Designing a minibinder for Caerostris darwini DNA ligase

The target is DNA ligase from Caerostris darwini, possibly a single domain of it: MYILALPNVFSGVKLYIPPSLDKYDELRRYFIAYDGDLLKEHEISEASHIISPGDQSNPSIPKGSKKITIDWLWDSIKLQKQLPTKMYKPD

The starting binder is: GPEERKRYRKEVAEEYRKDPSAIDPSLSPPESEIMASFLRLYLDVKKARPDLTLDEAQAIFDKAAEEGGAEAAFKALRDLAQ

A model of the two together, with the target as the first chain:
Amino acid sequence: MYILALPNVFSGVKLYIPPSLDKYDELRRYFIAYDGDLLKEHEISEASHIISPGDQSNPSIPKGSKKITIDWLWDSIKLQKQLPTKMYKPD
Amino acid sequence: GPEERKRYRKEVAEEYRKDPSAIDPSLSPPESEIMASFLRLYLDVKKARPDLTLDEAQAIFDKAAEEGGAEAAFKALRDLAQ
């Protein structure tokens, strides 16, 4: 079976992943492997996407950032493609 | 950094080679119930419409959802198979 190089699923995605999340080490590794730009907490002003629920009170969060649930990351990995965020908006 | 990204890409590619069911959408359903239902329907519709891409199906779904909610969105996608 021939396996092609991994798709760049998270190309253009700048995201801080809180280390307190369940399966953080695994999610971090996949996000980086699929071309995500992993931000440090102090870099959140650069974020294109924000995981929610989470710290929504941070004034550095960009107004144009897309708020998504963690399922968006997992499902984009499963489908090997960056999914639209509309189905993953927090309540 | 660049070395970490290179290492992880290799590791993840090998994981996928060994067990594709973990990230193959036909074998491993999405976490979201709505997305899981969408994917199952898309794969069925694709049998009738082999040229229909995932991007096209998502666009049709999203447009109908804006106009009539999830029920209208699933109906719009089902109608493509008729």

However plausible they look, the structures and binding effects described here are predictions, not measurements.

Trial 1 changes the binder's S to E at position 26, E to L at 31 and A to K at 70. If tested, this variant should come out far ahead of the starting design. Binder E26 adds a salt bridge to target K23, and K70, in helix 4, reaches target M87 and the K89 backbone. Loop residue L31 trades a salt bridge to target K78 for packing against D75, K78 and L79. Any of these could contribute, and all three substitutions are kept.

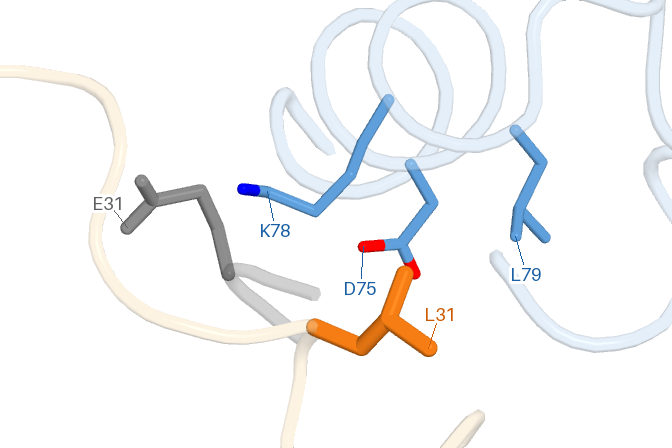
E to L at position 31, with the old side chain gray, the new one orange and target D75, K78 and L79 blue. Dashes in these pictures mark polar contacts in a single prediction; the text goes by what most predictions agree on, which may be fewer bonds.

Trial 2 changes Y to K at position 8 and S to F at 32. The predicted effect on binding is a large decrease. Binder Y8, in helix 1, normally hydrogen-bonds to target R28 and lies against R29, I32 and A33, while loop residue S32 hydrogen-bonds to target D75. The variant cannot be placed reliably, so repulsion between lysine and the arginines is only a possible explanation.

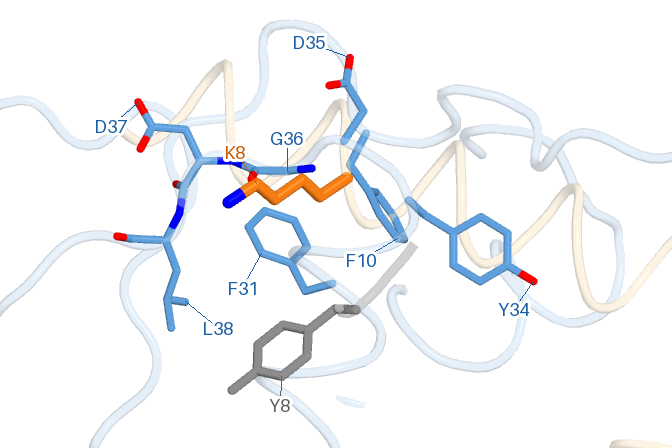
Y to K at position 8, overlaid on the earlier pose, with target Y34, D35 and D37.

Trial 3 changes E to D at position 26, S to N at 28 and M to E at 35. Modelled binding appears greatly diminished, and no dependable bound structure emerges. Binder M35, in helix 2, ordinarily rests on target L79 and M87, a nonpolar patch that probably suits a charge poorly.

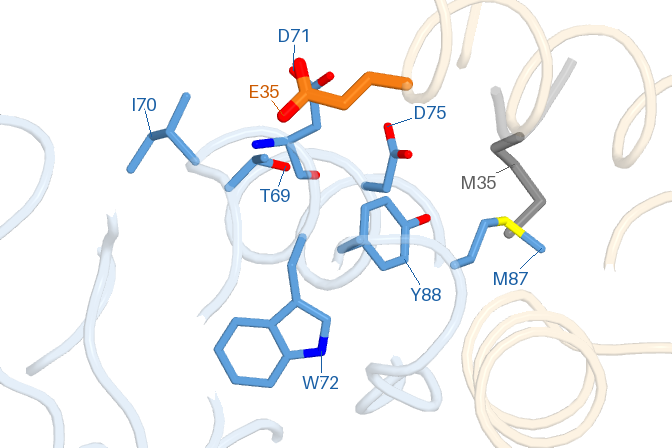
M to E at position 35, overlaid on the earlier pose, with target D75, M87 and Y88.

Trial 4 changes S to F at position 32, Q to L at 58 and K to P at 70. These are expected to make the binder much less sticky. Neither phenylalanine nor proline can supply a side-chain hydrogen bond, and the bonds from those positions to target D75 and K89 disappear. Position 58 also leaves target P84.

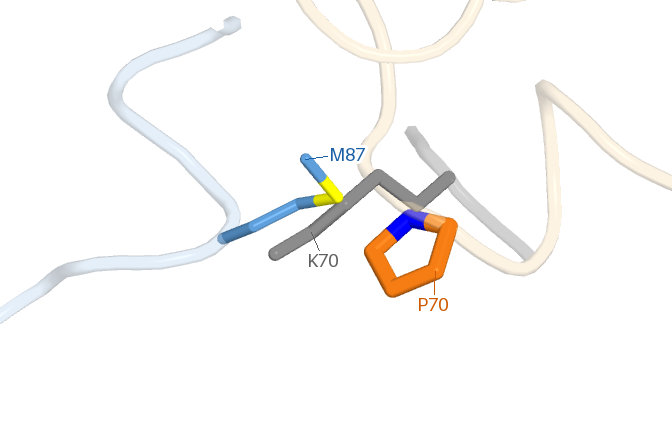
K to P at position 70, with target M87.

Trial 5 changes F to W at position 38 and K to I at 70. Relative to the best design so far, the pair reduces predicted binding. Both new side chains still meet target M87, but isoleucine loses lysine's hydrogen bond to the K89 backbone, suggesting that packing alone is insufficient there.

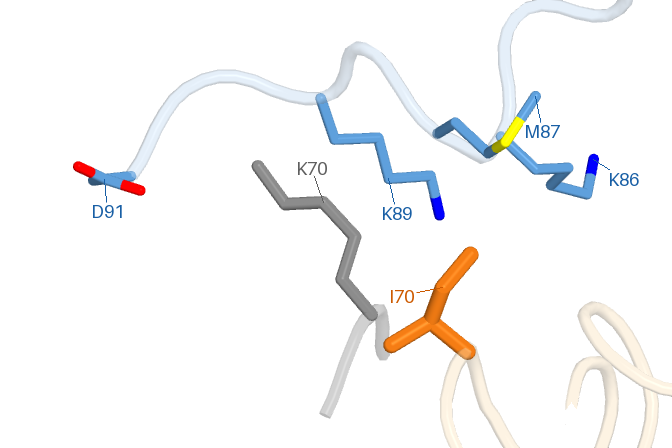
K to I at position 70, with target M87, K89 and D91.

Trial 6 changes E to K at position 4 and E to L at 66. In a test, it should fall far behind the best design so far. Binder L66 still touches target K86, but K4 replaces a salt bridge to target R28 with a like charge, and binder Y8 loses its bond to that arginine. The charge reversal is the likelier cause.

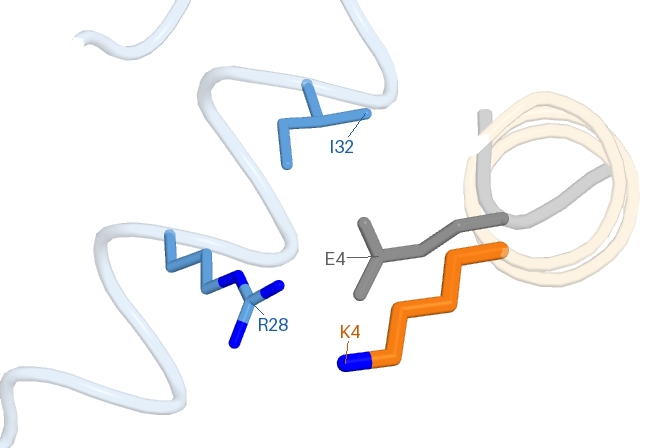
E to K at position 4, with target R28 and I32.

Trial 7 changes P to Q at position 29, L to K at 31 and K to Y at 70. The computed result is a large drop in binding. Binder K31 gives up leucine's packing against target K78 and L79, and neighbouring S32 loses its hydrogen bonds to target D75. Binder Y70 only grazes target M87, so two regions seem to loosen together.

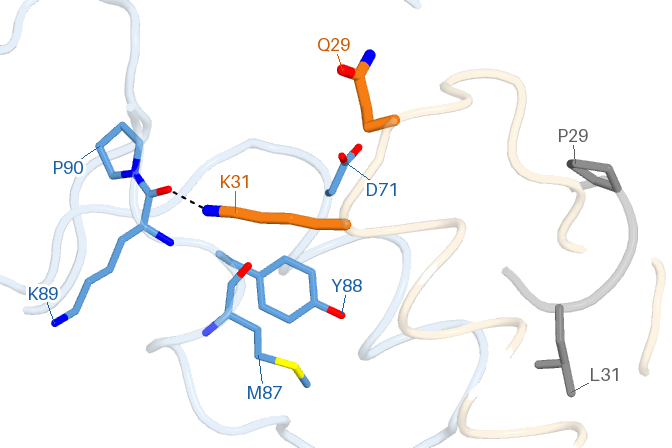
L to K at position 31 and P to Q at 29, with target D71, M87 and Y88.

Trial 8 changes R to K at position 9, V to L at 12 and L to A at 31. With these present, predicted binding looks much weaker. Binder K9 gains a salt bridge to target D35 but loses arginine's hydrogen bonds to N8 and the L6 backbone. Binder L12 misses target Y34, and the small A31 no longer reaches target K78 or L79. These losses apparently outweigh the gains.

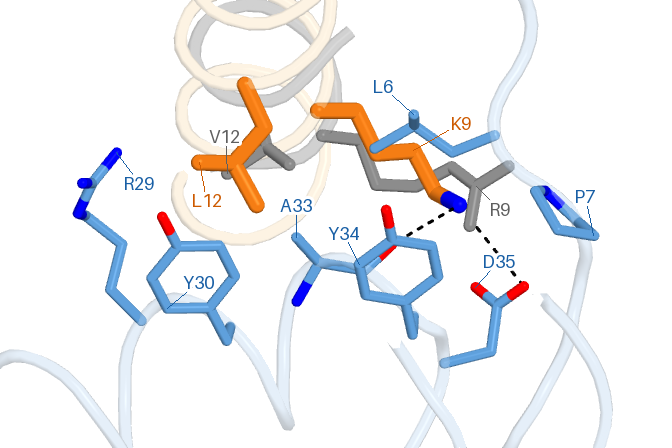
R to K at position 9 and V to L at 12, with target L6, A33, Y34 and D35.

Trial 9 changes Y to L at position 16, I to D at 23 and S to Y at 32. The binder is predicted to grip far less well, and its placement becomes uncertain. Binder I23 normally nestles against target Y30, W74 and I77, where burying aspartate would probably be costly. Tyrosine may also be too bulky at 32.

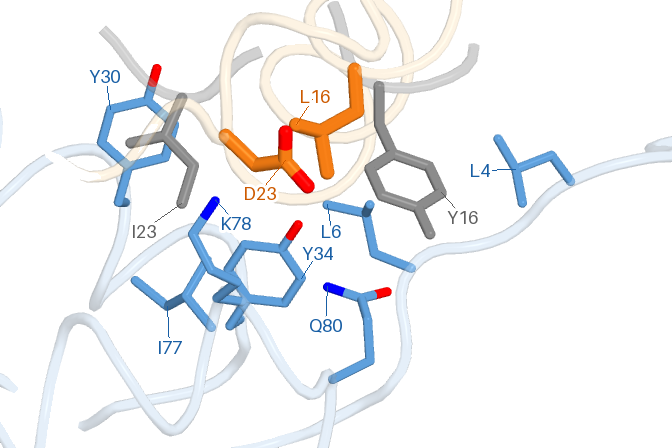
I to D at position 23 and Y to L at 16, overlaid on the earlier pose, with target L4, Y30, I77 and Q80.

Trial 10 changes R to K at position 5 and D to Q at 62. This sharply reduces computed binding. Binder K5 keeps the salt bridge to target D35, while Q62, in helix 3, retains target P84 but loses K86. Packing also thins at binder positions 31, 34 and 35, though the contacts do not fully explain so large an effect.

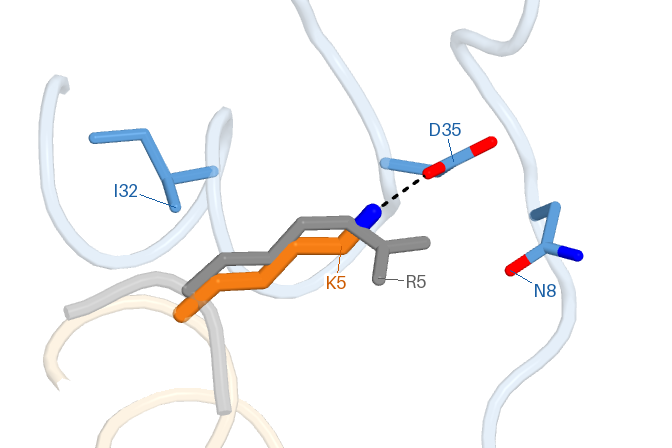
R to K at position 5, with target N8, I32 and D35.

Trial 11 changes V to Y at position 12, A to L at 22 and L to V at 31. It is expected to trail the best design so far by a wide margin. Binder Y12 leaves target L6 and Y34 and meets R29, while binder E11 and E15 lose their salt bridges to that arginine. The large ring plausibly disrupts this charged network.

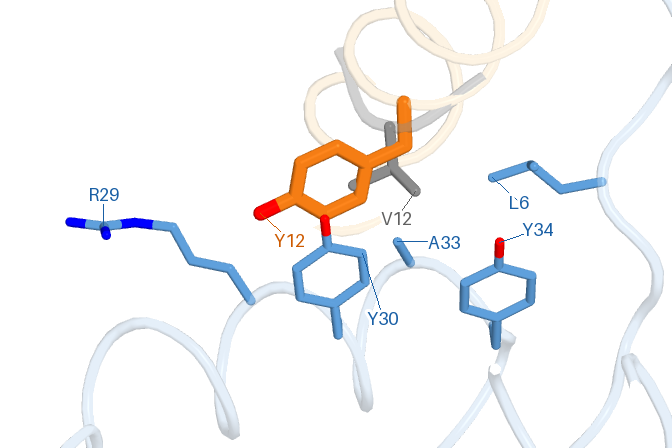
V to Y at position 12, with target L6, R29, Y30 and Y34.

Trial 12 changes M to I at position 35 and D to E at 62. The predicted change in binding is a steep decline. The branched I35 keeps target M87 but misses L79, and the longer E62 loses target P84 and K86. Shape seems to matter even when polarity and charge are preserved.

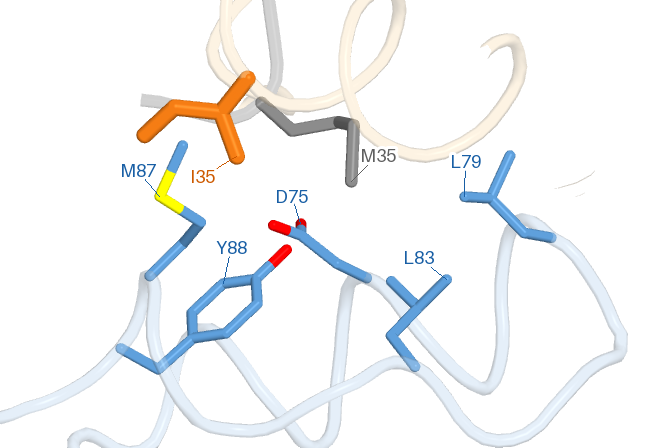
M to I at position 35, with target L79, L83 and M87.

Trial 13 changes Y to A at position 8, F to I at 61 and D to N at 62. Binding appears much diminished in the model. Without the tyrosine ring and hydroxyl, position 8 loses target R28 and R29. Binder I61 lets go of target M87 and binder N62 of target K86, so the cost may be shared.

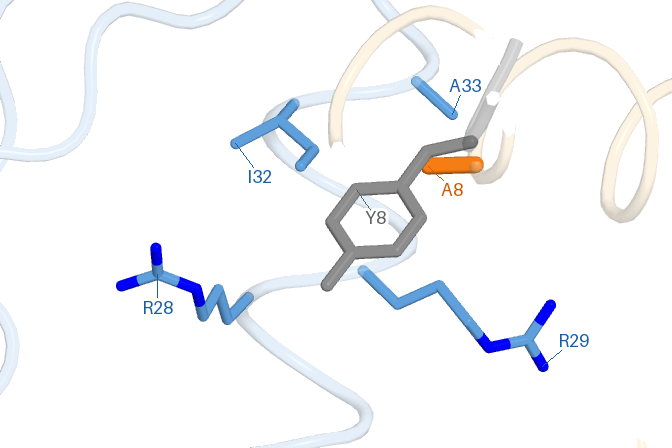
Y to A at position 8, with target R28, R29, I32 and A33.

Trial 14 changes A to V at position 13 and S to K at 32. Together they leave the modelled binder far less sticky. Binder V13 touches target L6 as alanine does, but K32 finds no lasting partner, despite the acidic target residues D71 and D75 that serine contacts. The binder shifts on the target, perhaps because lysine is too long for this site.

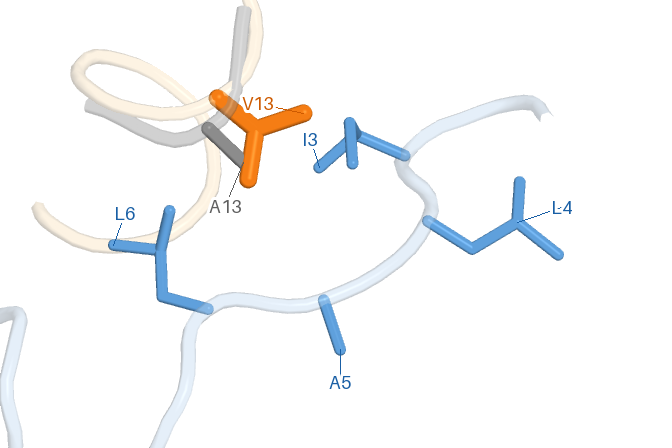
A to V at position 13, with target I3, L4, A5 and L6.

Trial 15 changes A to V at position 13 and D to N at 24. The pair improves predicted binding and is carried forward. Binder D24 sits near the like charge of target E26, whereas neutral N24 lies against target Y30. Since V13 simply keeps its contact with target L6, relief of repulsion is the likelier explanation. The result also points to K32 as the problem in trial 14.

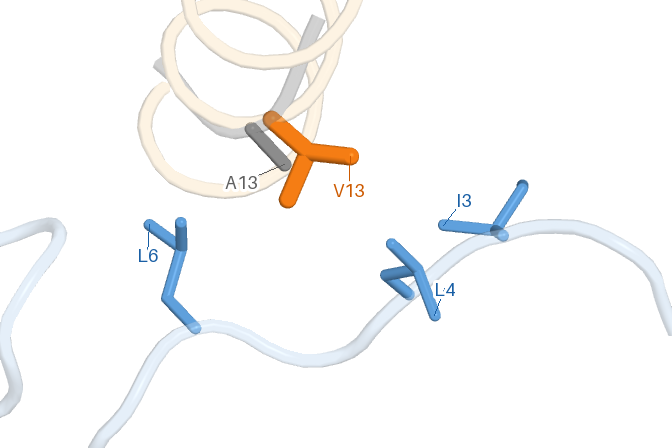
A to V at position 13, with target I3, L4 and L6.

Trial 16 changes V to I at position 12 and A to S at 22. If tested, it should come out about level with the best design so far. Isoleucine, branched like valine, keeps target L6 and Y30 and exchanges A33 and Y34 for R29. Position 22 makes no lasting contact either way. Neither substitution is kept.

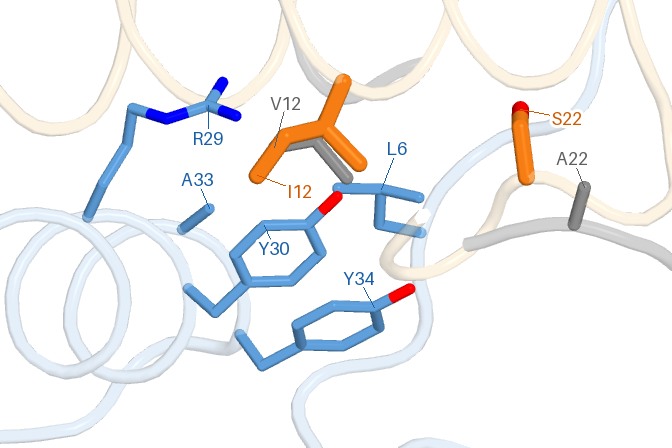
V to I at position 12 and A to S at 22, with target L6, R29 and Y30.

Trial 17 changes V to A at position 13, P to K at 29 and Q to L at 58. The predicted effect is an increase in binding, and all three are kept. Binder K29 trades proline's packing against target W74 for a backbone hydrogen bond to K78, while binder E26 settles against target K23 and W74. Removing proline may let the loop adjust, and leucine may suit the nonpolar ring of target P84, but neither effect is isolated.

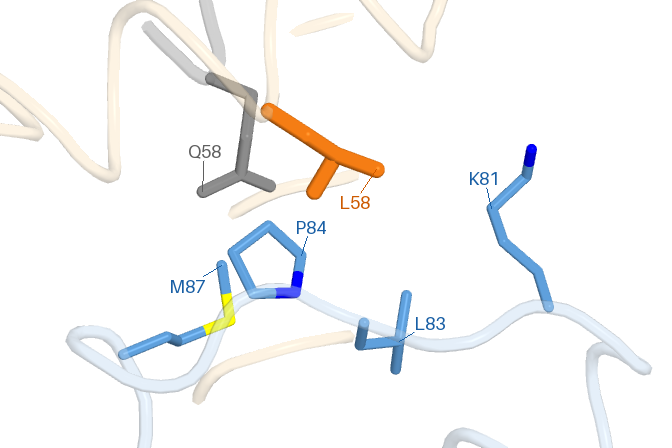
Q to L at position 58, with target K81, L83, P84 and M87.

The best design overall comes from trial 17 and is predicted to bind far better than the start: GPEERKRYRKEVAEEYRKDPSAINPELSKPLSEIMASFLRLYLDVKKARPDLTLDEALAIFDKAAEEGGKEAAFKALRDLAQ

It differs from the starting binder in carrying N24, E26, K29, L31, L58 and K70.

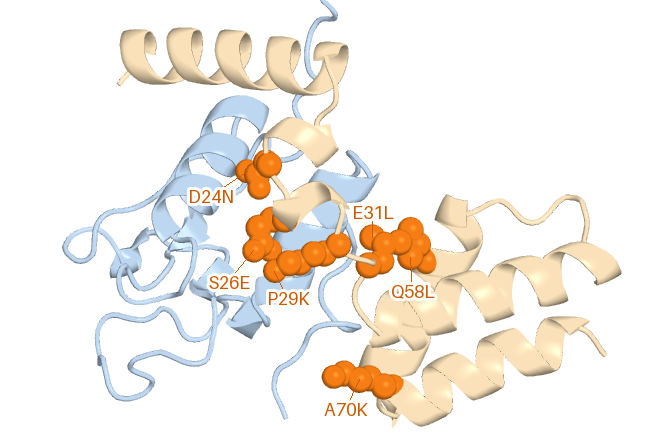
The whole final complex, with the target pale blue, the binder pale orange and side chains that differ from the start as orange spheres.

The predictions favor a binder whose helix 1 matches the target's charges, with E4 facing target R28, E11 and E15 facing target R29, and R5 facing target D35. Among these, they favor tyrosine at 8, arginine's hydrogen bonds at 9, and valine or isoleucine at 12. The binder's loop does best with a neutral residue at 24, glutamate at 26 for target K23, leucine at 31 against target K78 and L79, and a small serine at 32 bonding to target D75. Binder M35, F38 and F61 provide nonpolar cover for target M87, D62 fits against target P84 and K86, and K70 reaches target K89 and D91.

The predictions argue against positive charge beside target R28, charges at binder positions 23, 31 and 35, bulk at 32, an aromatic ring at 12, and replacing D62 or K70. Every trial combines substitutions, so these preferences for single positions remain inferences.